The target is a helix-turn-helix transcriptional regulator, a member of a large family of DNA-binding proteins. Its site is a largely nonpolar patch of helical surface, bordered by loops that carry charged side chains.

Target sequence: MNIAQKLRAIRQSEGLTQAKFSEISGIALGTLKNYEGGHQDPGIQVVLQVTNAPQFQKYTLWLMTDKTAPEAGQIAPALAHSGPESTESNHSAKRIG

The starting design is a helical minibinder of 63 residues: SNMTIDELIDRLIELADGEVSPESIRNLRKWAKEARKNPKDDKQISQILKTQVEMREKEKAAE

Predicted complex (target, then binder):
Amino acid sequence: MNIAQKLRAIRQSEGLTQAKFSEISGIALGTLKNYEGGHQDPGIQVVLQVTNAPQFQKYTLWLMTDKTAPEAGQIAPALAHSGPESTESNHSAKRIG
Amino acid sequence: SNMTIDELIDRLIELADGEVSPESIRNLRKWAKEARKNPKDDKQISQILKTQVEMREKEKAAE
């Protein structure tokens, strides 16, 4: 997963719209749309914005290292584990939503 | 103030049993390079990394 995909996973796990995630993290909405659309890669500033938000602080270790530490309160987004990697639209029954 | 970003990253990888994906290591190295060019970013990332290291070290010491 690249950083943009991870940000999307965090947003979706929290049940947030792009607008709401933008409000909480401080990332401009147009910028967030560009990241999730694959038009621009997030840099250090976006990582700082997300990890400084108390609601998303629990994903910091995973965002940076792909690892979790549940005993230290560091987790992965809940939906990242529920399905196989290929939950793409070939069936469409298992896509987001 | 005591550890550089690179030292904090190395410590985090060690505390994660050294099983950090190549993509994650590449991202961490990229951020360290970016932060070294900007003292404000250096301080902010260092503070985040230090917090993650301290939480893991405290947890391990309690084991």

Each step makes one swap in the current lead, the best design so far, and only a swap that improves on it is carried forward. All structures and outcomes are computed, not measured, and come from assessing the interface in predicted complexes.

In step 1, serine in place of Leu28 is predicted to fall far behind the starting design. The leucine, in binder helix 2, rests against target Met64, and the variant has no reliably modelled pose. A small polar side chain is probably a poor partner for the nonpolar methionine.

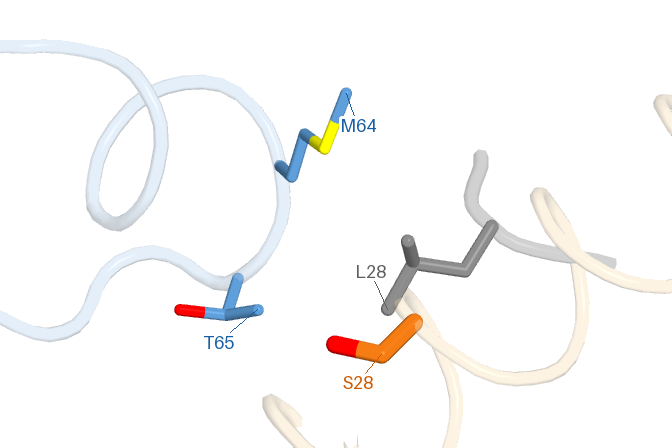
Serine (orange) in place of Leu28 (gray), with target Met64 and Thr65 in blue. Only one of the repeated predictions is pictured each time, with dashes for its possible hydrogen bonds; the description keeps to bonds found in a majority of the models.

In step 2, valine in place of Trp31 makes predicted binding much weaker. From helix 2, the tryptophan spans target Ile3, Ile44, Val47 and Met64. With valine, the binder's placement becomes uncertain, which suggests that a nonpolar side chain here also needs breadth.

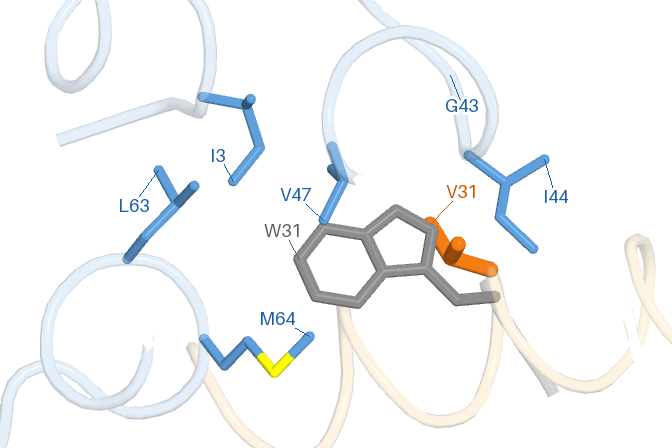
Valine in place of Trp31, overlaid on the earlier pose, with target Ile3, Ile44, Val47 and Met64.

In step 3, computed affinity with tyrosine in place of Ser24 turns out far lower. The serine, in helix 2, lies against target Thr65 and hydrogen-bonds to Asp66. The variant yields no dependable pose, so the contacts cannot show why this design takes the ring so poorly.

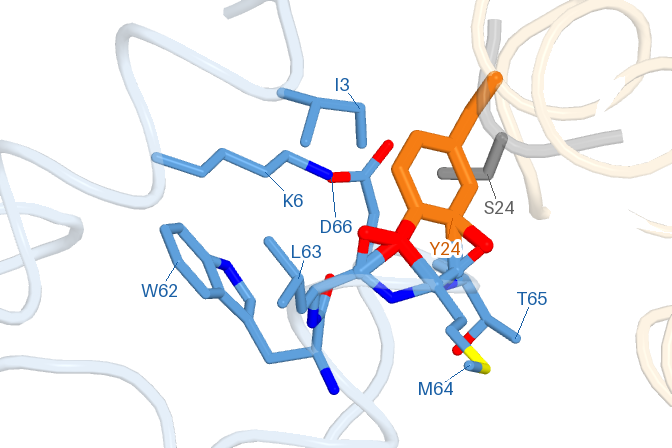
Tyrosine in place of Ser24, with target Lys6, Met64, Thr65 and Asp66.

In step 4, incorporating glutamate in place of Gln44 is expected to leave affinity about the same. This helix 3 position only grazes target Leu48. Glutamate also brushes target Asn52, while binder Ser24 loses its packing against Thr65. The new charge is probably too peripheral to matter.

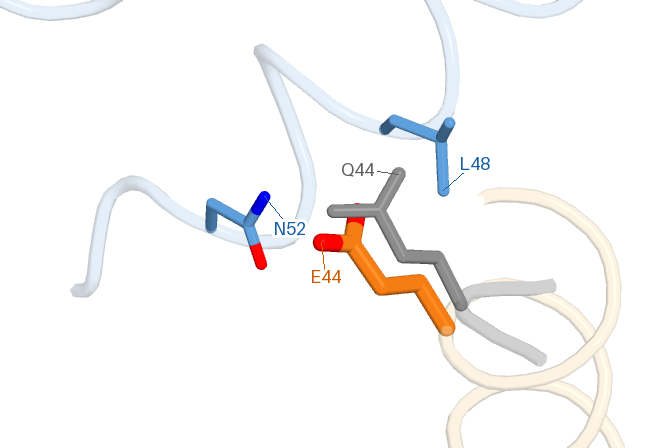
Glutamate in place of Gln44, with target Leu48 and Asn52.

In step 5, tyrosine in place of Gln44 is predicted to trail the current lead. Glutamine makes only light contact with target Leu48, yet the variant cannot be placed with confidence. Since the similarly sized glutamate is tolerated, the ring's bulk may be responsible.

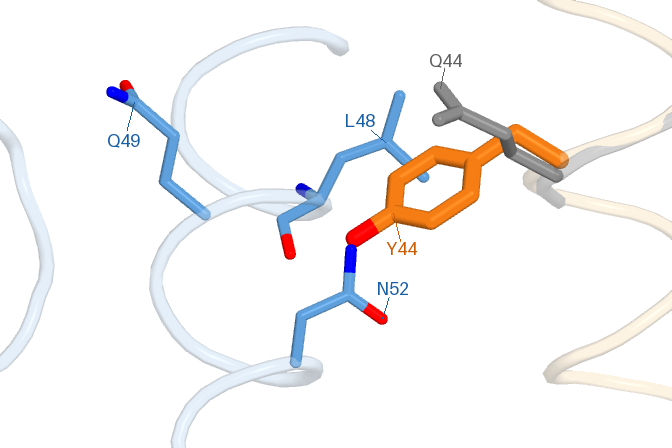
Tyrosine in place of Gln44, overlaid on the earlier pose, with target Leu48, Gln49 and Asn52.

In step 6, lysine in place of Ser24 makes modelled binding much weaker. Lysine could in principle pair with target Asp66, the serine's hydrogen-bond partner, but no trustworthy pose emerges and the cause remains unclear.

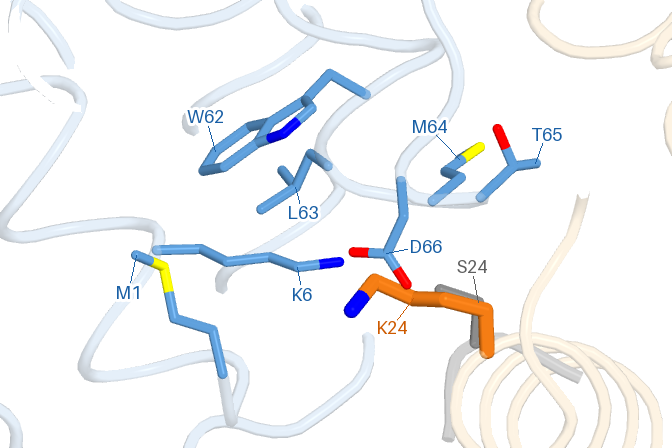
Lysine in place of Ser24, overlaid on the earlier pose, with target Lys6, Thr65 and Asp66.

In step 7, predicted affinity with tyrosine in place of Ile45 turns out far higher. The isoleucine, in helix 3, touches target Ile44 and Leu48, whereas tyrosine packs against Ile44 alone. Binder Ala35 now meets Ile44 too, and binder Ser21 loses its hydrogen bond to target Asp66. The ring may help enclose the nonpolar Ile44, although the contacts do not fully explain so large a gain. This variant becomes the current lead.

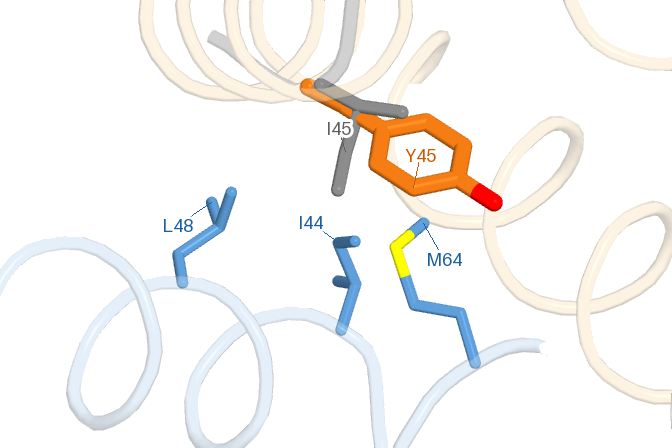
Tyrosine in place of Ile45, with target Ile44, Leu48 and Met64.

In step 8, incorporating glycine in place of Ala35 hardly alters computed affinity. Without its methyl group, this helix 2 residue only skims target Ile44. The alanine's contact therefore seems to contribute little to the preceding gain.

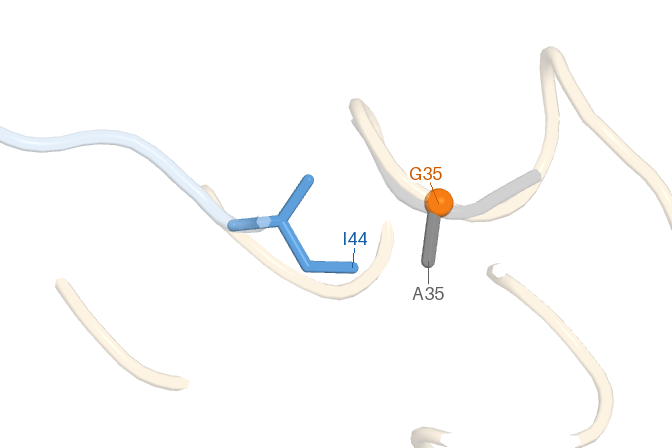
Glycine in place of Ala35, with target Ile44.

In step 9, histidine in place of Glu19 is expected to come out level with the current lead. This loop residue keeps its backbone hydrogen bond to target Lys67 and trades a salt bridge for packing against that lysine. Binder Asn27 also loses contact with target Ile3. The charge pair appears replaceable.

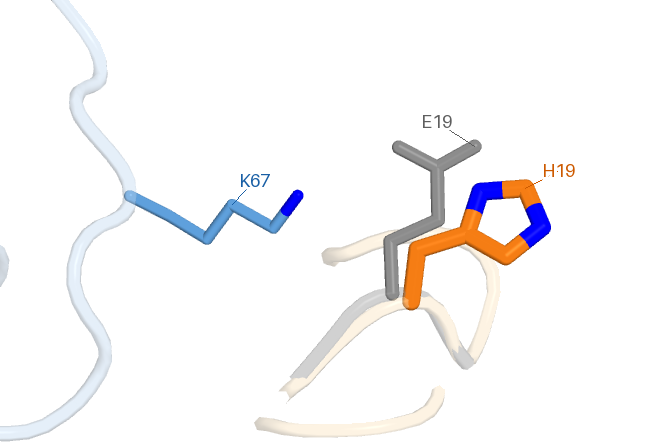
Histidine in place of Glu19, with target Lys67.

In step 10, arginine in place of Lys30 makes predicted binding no different. The lysine, in helix 2, lightly touches target Asp41 and Pro42, while arginine hydrogen-bonds to the Pro42 backbone. Such a bond may gain little over those the same groups can make with water.

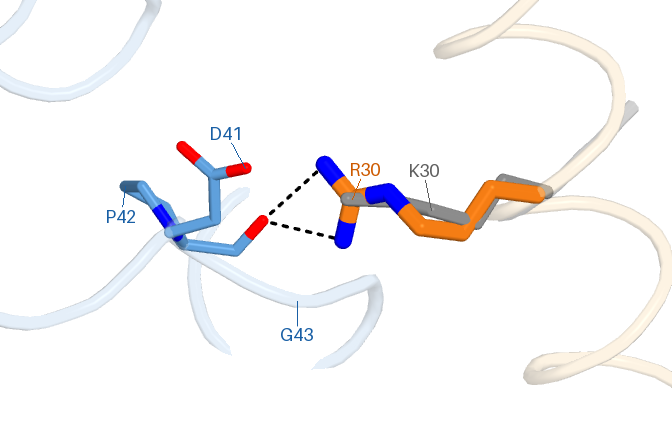
Arginine in place of Lys30, with target Asp41, Pro42 and Gly43.

In step 11, modelled affinity with valine in place of Trp31, now alongside Tyr45, turns out far lower. Valine still reaches target Ile44 and Val47 but gives up Ile3, Gly43 and Met64. New hydrogen bonds from binder Ser21 to target Asp66 and from binder Glu23 to the target Asn2 backbone apparently cannot replace that coverage.

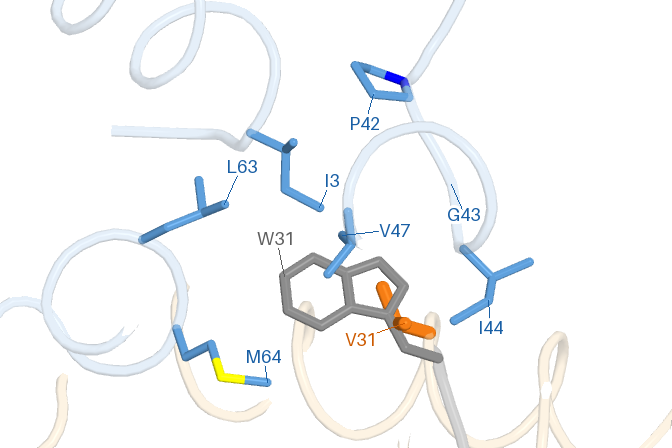
Valine in place of Trp31, with target Ile3, Gly43, Ile44, Val47 and Met64.

In step 12, incorporating isoleucine in place of Glu19 is predicted to have little effect on affinity. The salt bridge to target Lys67 disappears, while the backbone hydrogen bond persists. As with histidine, the position seems not to need a negative charge.

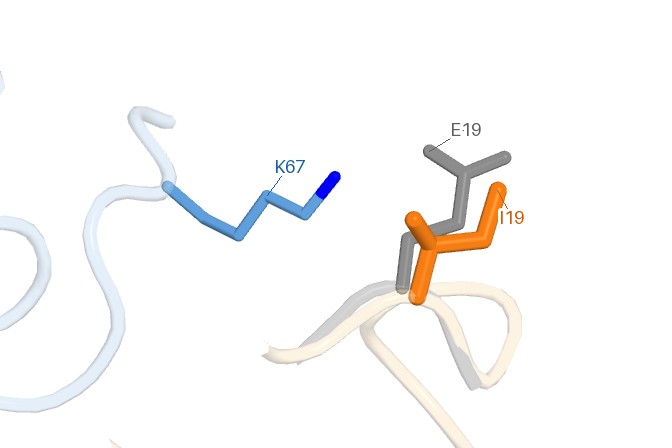
Isoleucine in place of Glu19, with target Lys67.

In step 13, serine in place of Trp31 is computed to land far behind the current lead. Of the tryptophan's broad footprint, only glancing contact with target Ile44 and Val47 survives, though binder Glu23 gains a hydrogen bond to the target Met1 backbone. Together with valine, this points to a need for a large nonpolar surface.

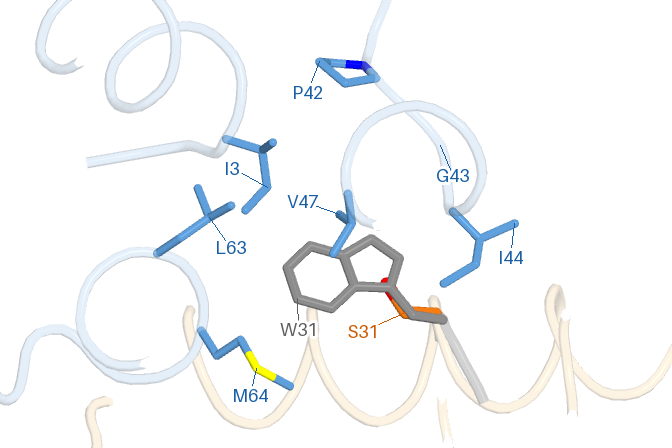
Serine in place of Trp31, with target Ile3, Ile44, Val47 and Met64.

In step 14, methionine in place of Gln52 leaves predicted binding much as it is. Both side chains lie against target Thr60 and Leu61 from helix 3, and methionine also reaches Gln74. Binder Arg56 and Glu59 gain contact with target Leu61 and Ala69 respectively, while binder Ser24 slips off Thr65. The added packing brings no evident net benefit.

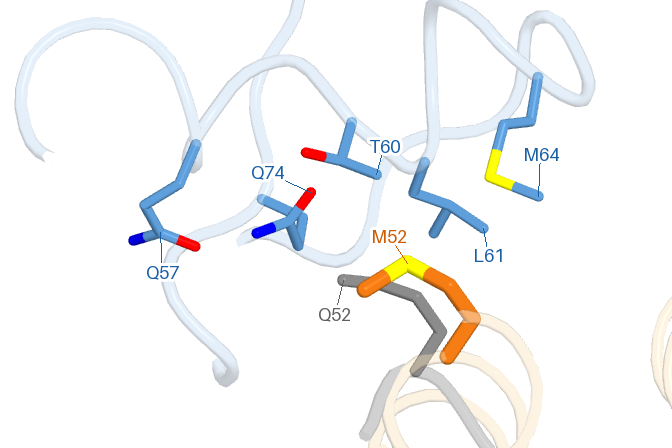
Methionine in place of Gln52, with target Thr60, Leu61 and Gln74.

In step 15, expected affinity with leucine in place of Met55 is essentially unchanged. Either side chain covers target Ala72 and Gln74 from helix 3, so the two appear interchangeable. Binder Glu59 now touches target Ala69 and exchanges a like-charge approach to Glu71 for a hydrogen bond to its backbone, without clear advantage.

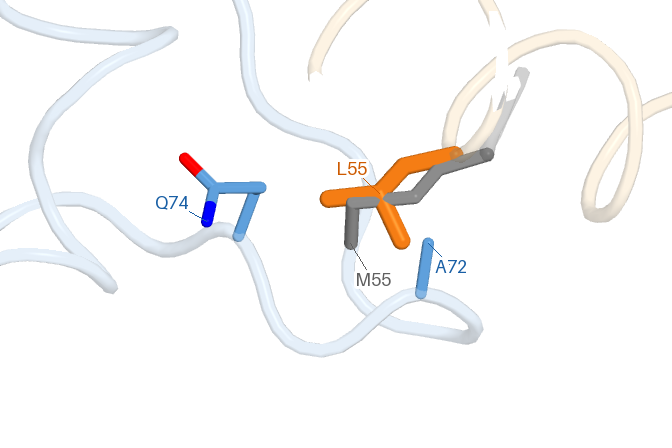
Leucine in place of Met55, with target Ala72 and Gln74.

In step 16, incorporating tyrosine in place of Ser24, this time with Tyr45 present, scarcely changes predicted affinity. The serine's hydrogen bond to target Asp66 gives way to bonds with Lys6 and the Met1 backbone, and the ring lies across Lys6, Met64, Thr65 and Asp66. Binder Asn27 loses contact with target Ile3. The same swap is very costly in the starting design, so Tyr45 may anchor the binder well enough to accommodate it.

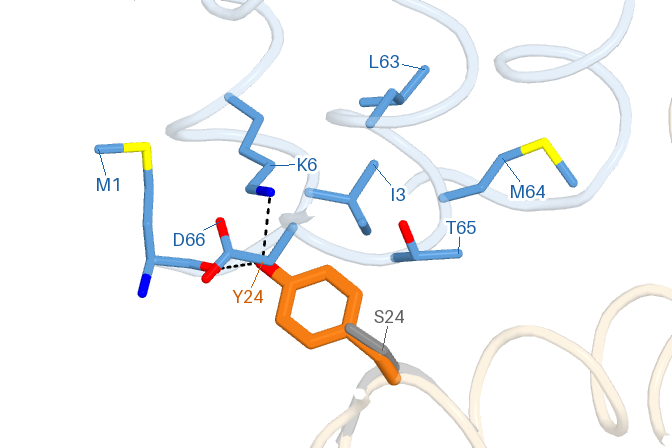
Tyrosine in place of Ser24, with target Met1, Lys6, Met64, Thr65 and Asp66.

In step 17, isoleucine in place of Glu34 is predicted to come out behind the current lead. Both residues contact target Ile44 from helix 2, but only glutamate can hydrogen-bond through its side chain to that residue's backbone. Losing this bond is a plausible cause, though other contacts shift too. Binder Ala35 leaves target Ile44, and at target Lys67 the salt bridge from binder Glu19 is lost while a backbone hydrogen bond from Asp17 appears.

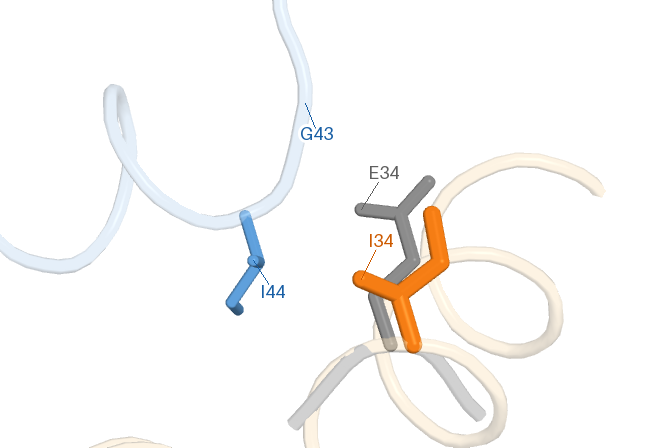
Isoleucine in place of Glu34, with target Gly43 and Ile44.

In step 18, histidine in place of Ala16 makes predicted binding stronger. The alanine, in helix 1, hardly reaches target Lys67, whereas histidine settles against it. The ring probably offers a broader surface to the long lysine side chain, outweighing the lost hydrogen bond between binder Ser24 and target Asp66. His16 joins Tyr45 in the current lead.

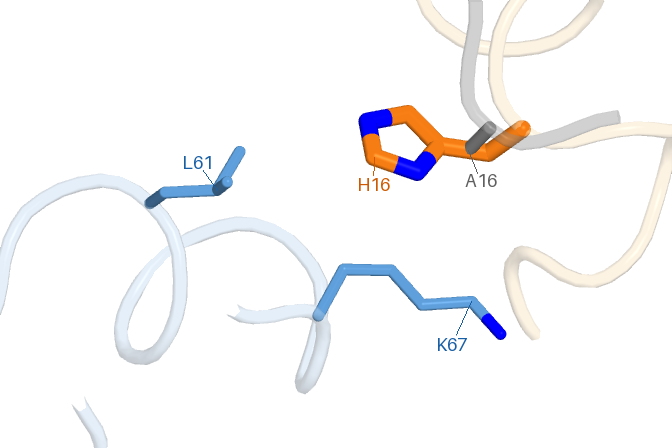
Histidine in place of Ala16, with target Leu61 and Lys67.

In step 19, computed affinity with isoleucine in place of Glu59 turns out about the same. Near the end of helix 3, the glutamate just brushes target Ala69, while isoleucine leans on Glu71. Binder Glu19 loses its salt bridge to target Lys67. A nonpolar side chain seems to offer little at this charged edge.

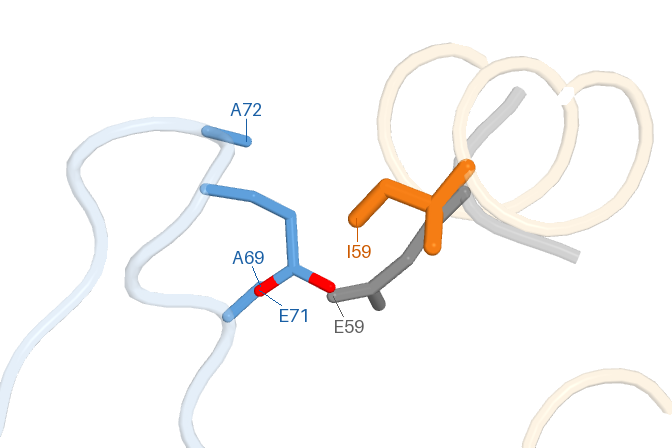
Isoleucine in place of Glu59, with target Ala69, Glu71 and Ala72.

The best design overall carries histidine in place of Ala16 and tyrosine in place of Ile45. Its interface is modelled with confidence, and it is predicted to bind far better than the starting design.

Final sequence: SNMTIDELIDRLIELHDGEVSPESIRNLRKWAKEARKNPKDDKQYSQILKTQVEMREKEKAAE

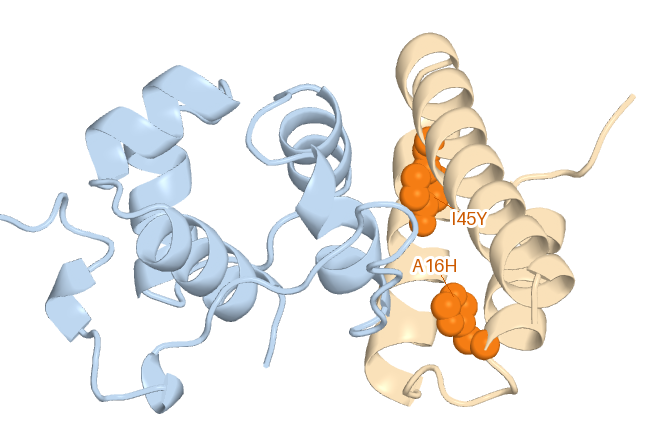
The final complex, with the target pale blue, the binder pale orange, and binder His16 and Tyr45 as orange spheres.

The predictions favor a binder that covers the target's nonpolar patch of Ile3, Ile44, Val47 and Met64 with large side chains. That means tryptophan at binder position 31, a nonpolar residue such as leucine at 28 against Met64, and tyrosine at 45 against Ile44. Around this core, they favor glutamate at 34, which hydrogen-bonds to the target Ile44 backbone, and histidine at 16, which packs against target Lys67. Binder Asn27, Asp41 and Ile48 also contact the target in the final model, but their importance is untested.

The predictions disfavor small side chains at binder position 31, serine at 28 and isoleucine at 34. In the starting design they also disfavor tyrosine at 44 and lysine or tyrosine at 24, although tyrosine at 24 is tolerated once Tyr45 is present. Positions 19, 30, 35, 52, 55 and 59 accept the swaps tried without clear gain, so an extra contact at the rim is not in itself a reason to expect tighter binding.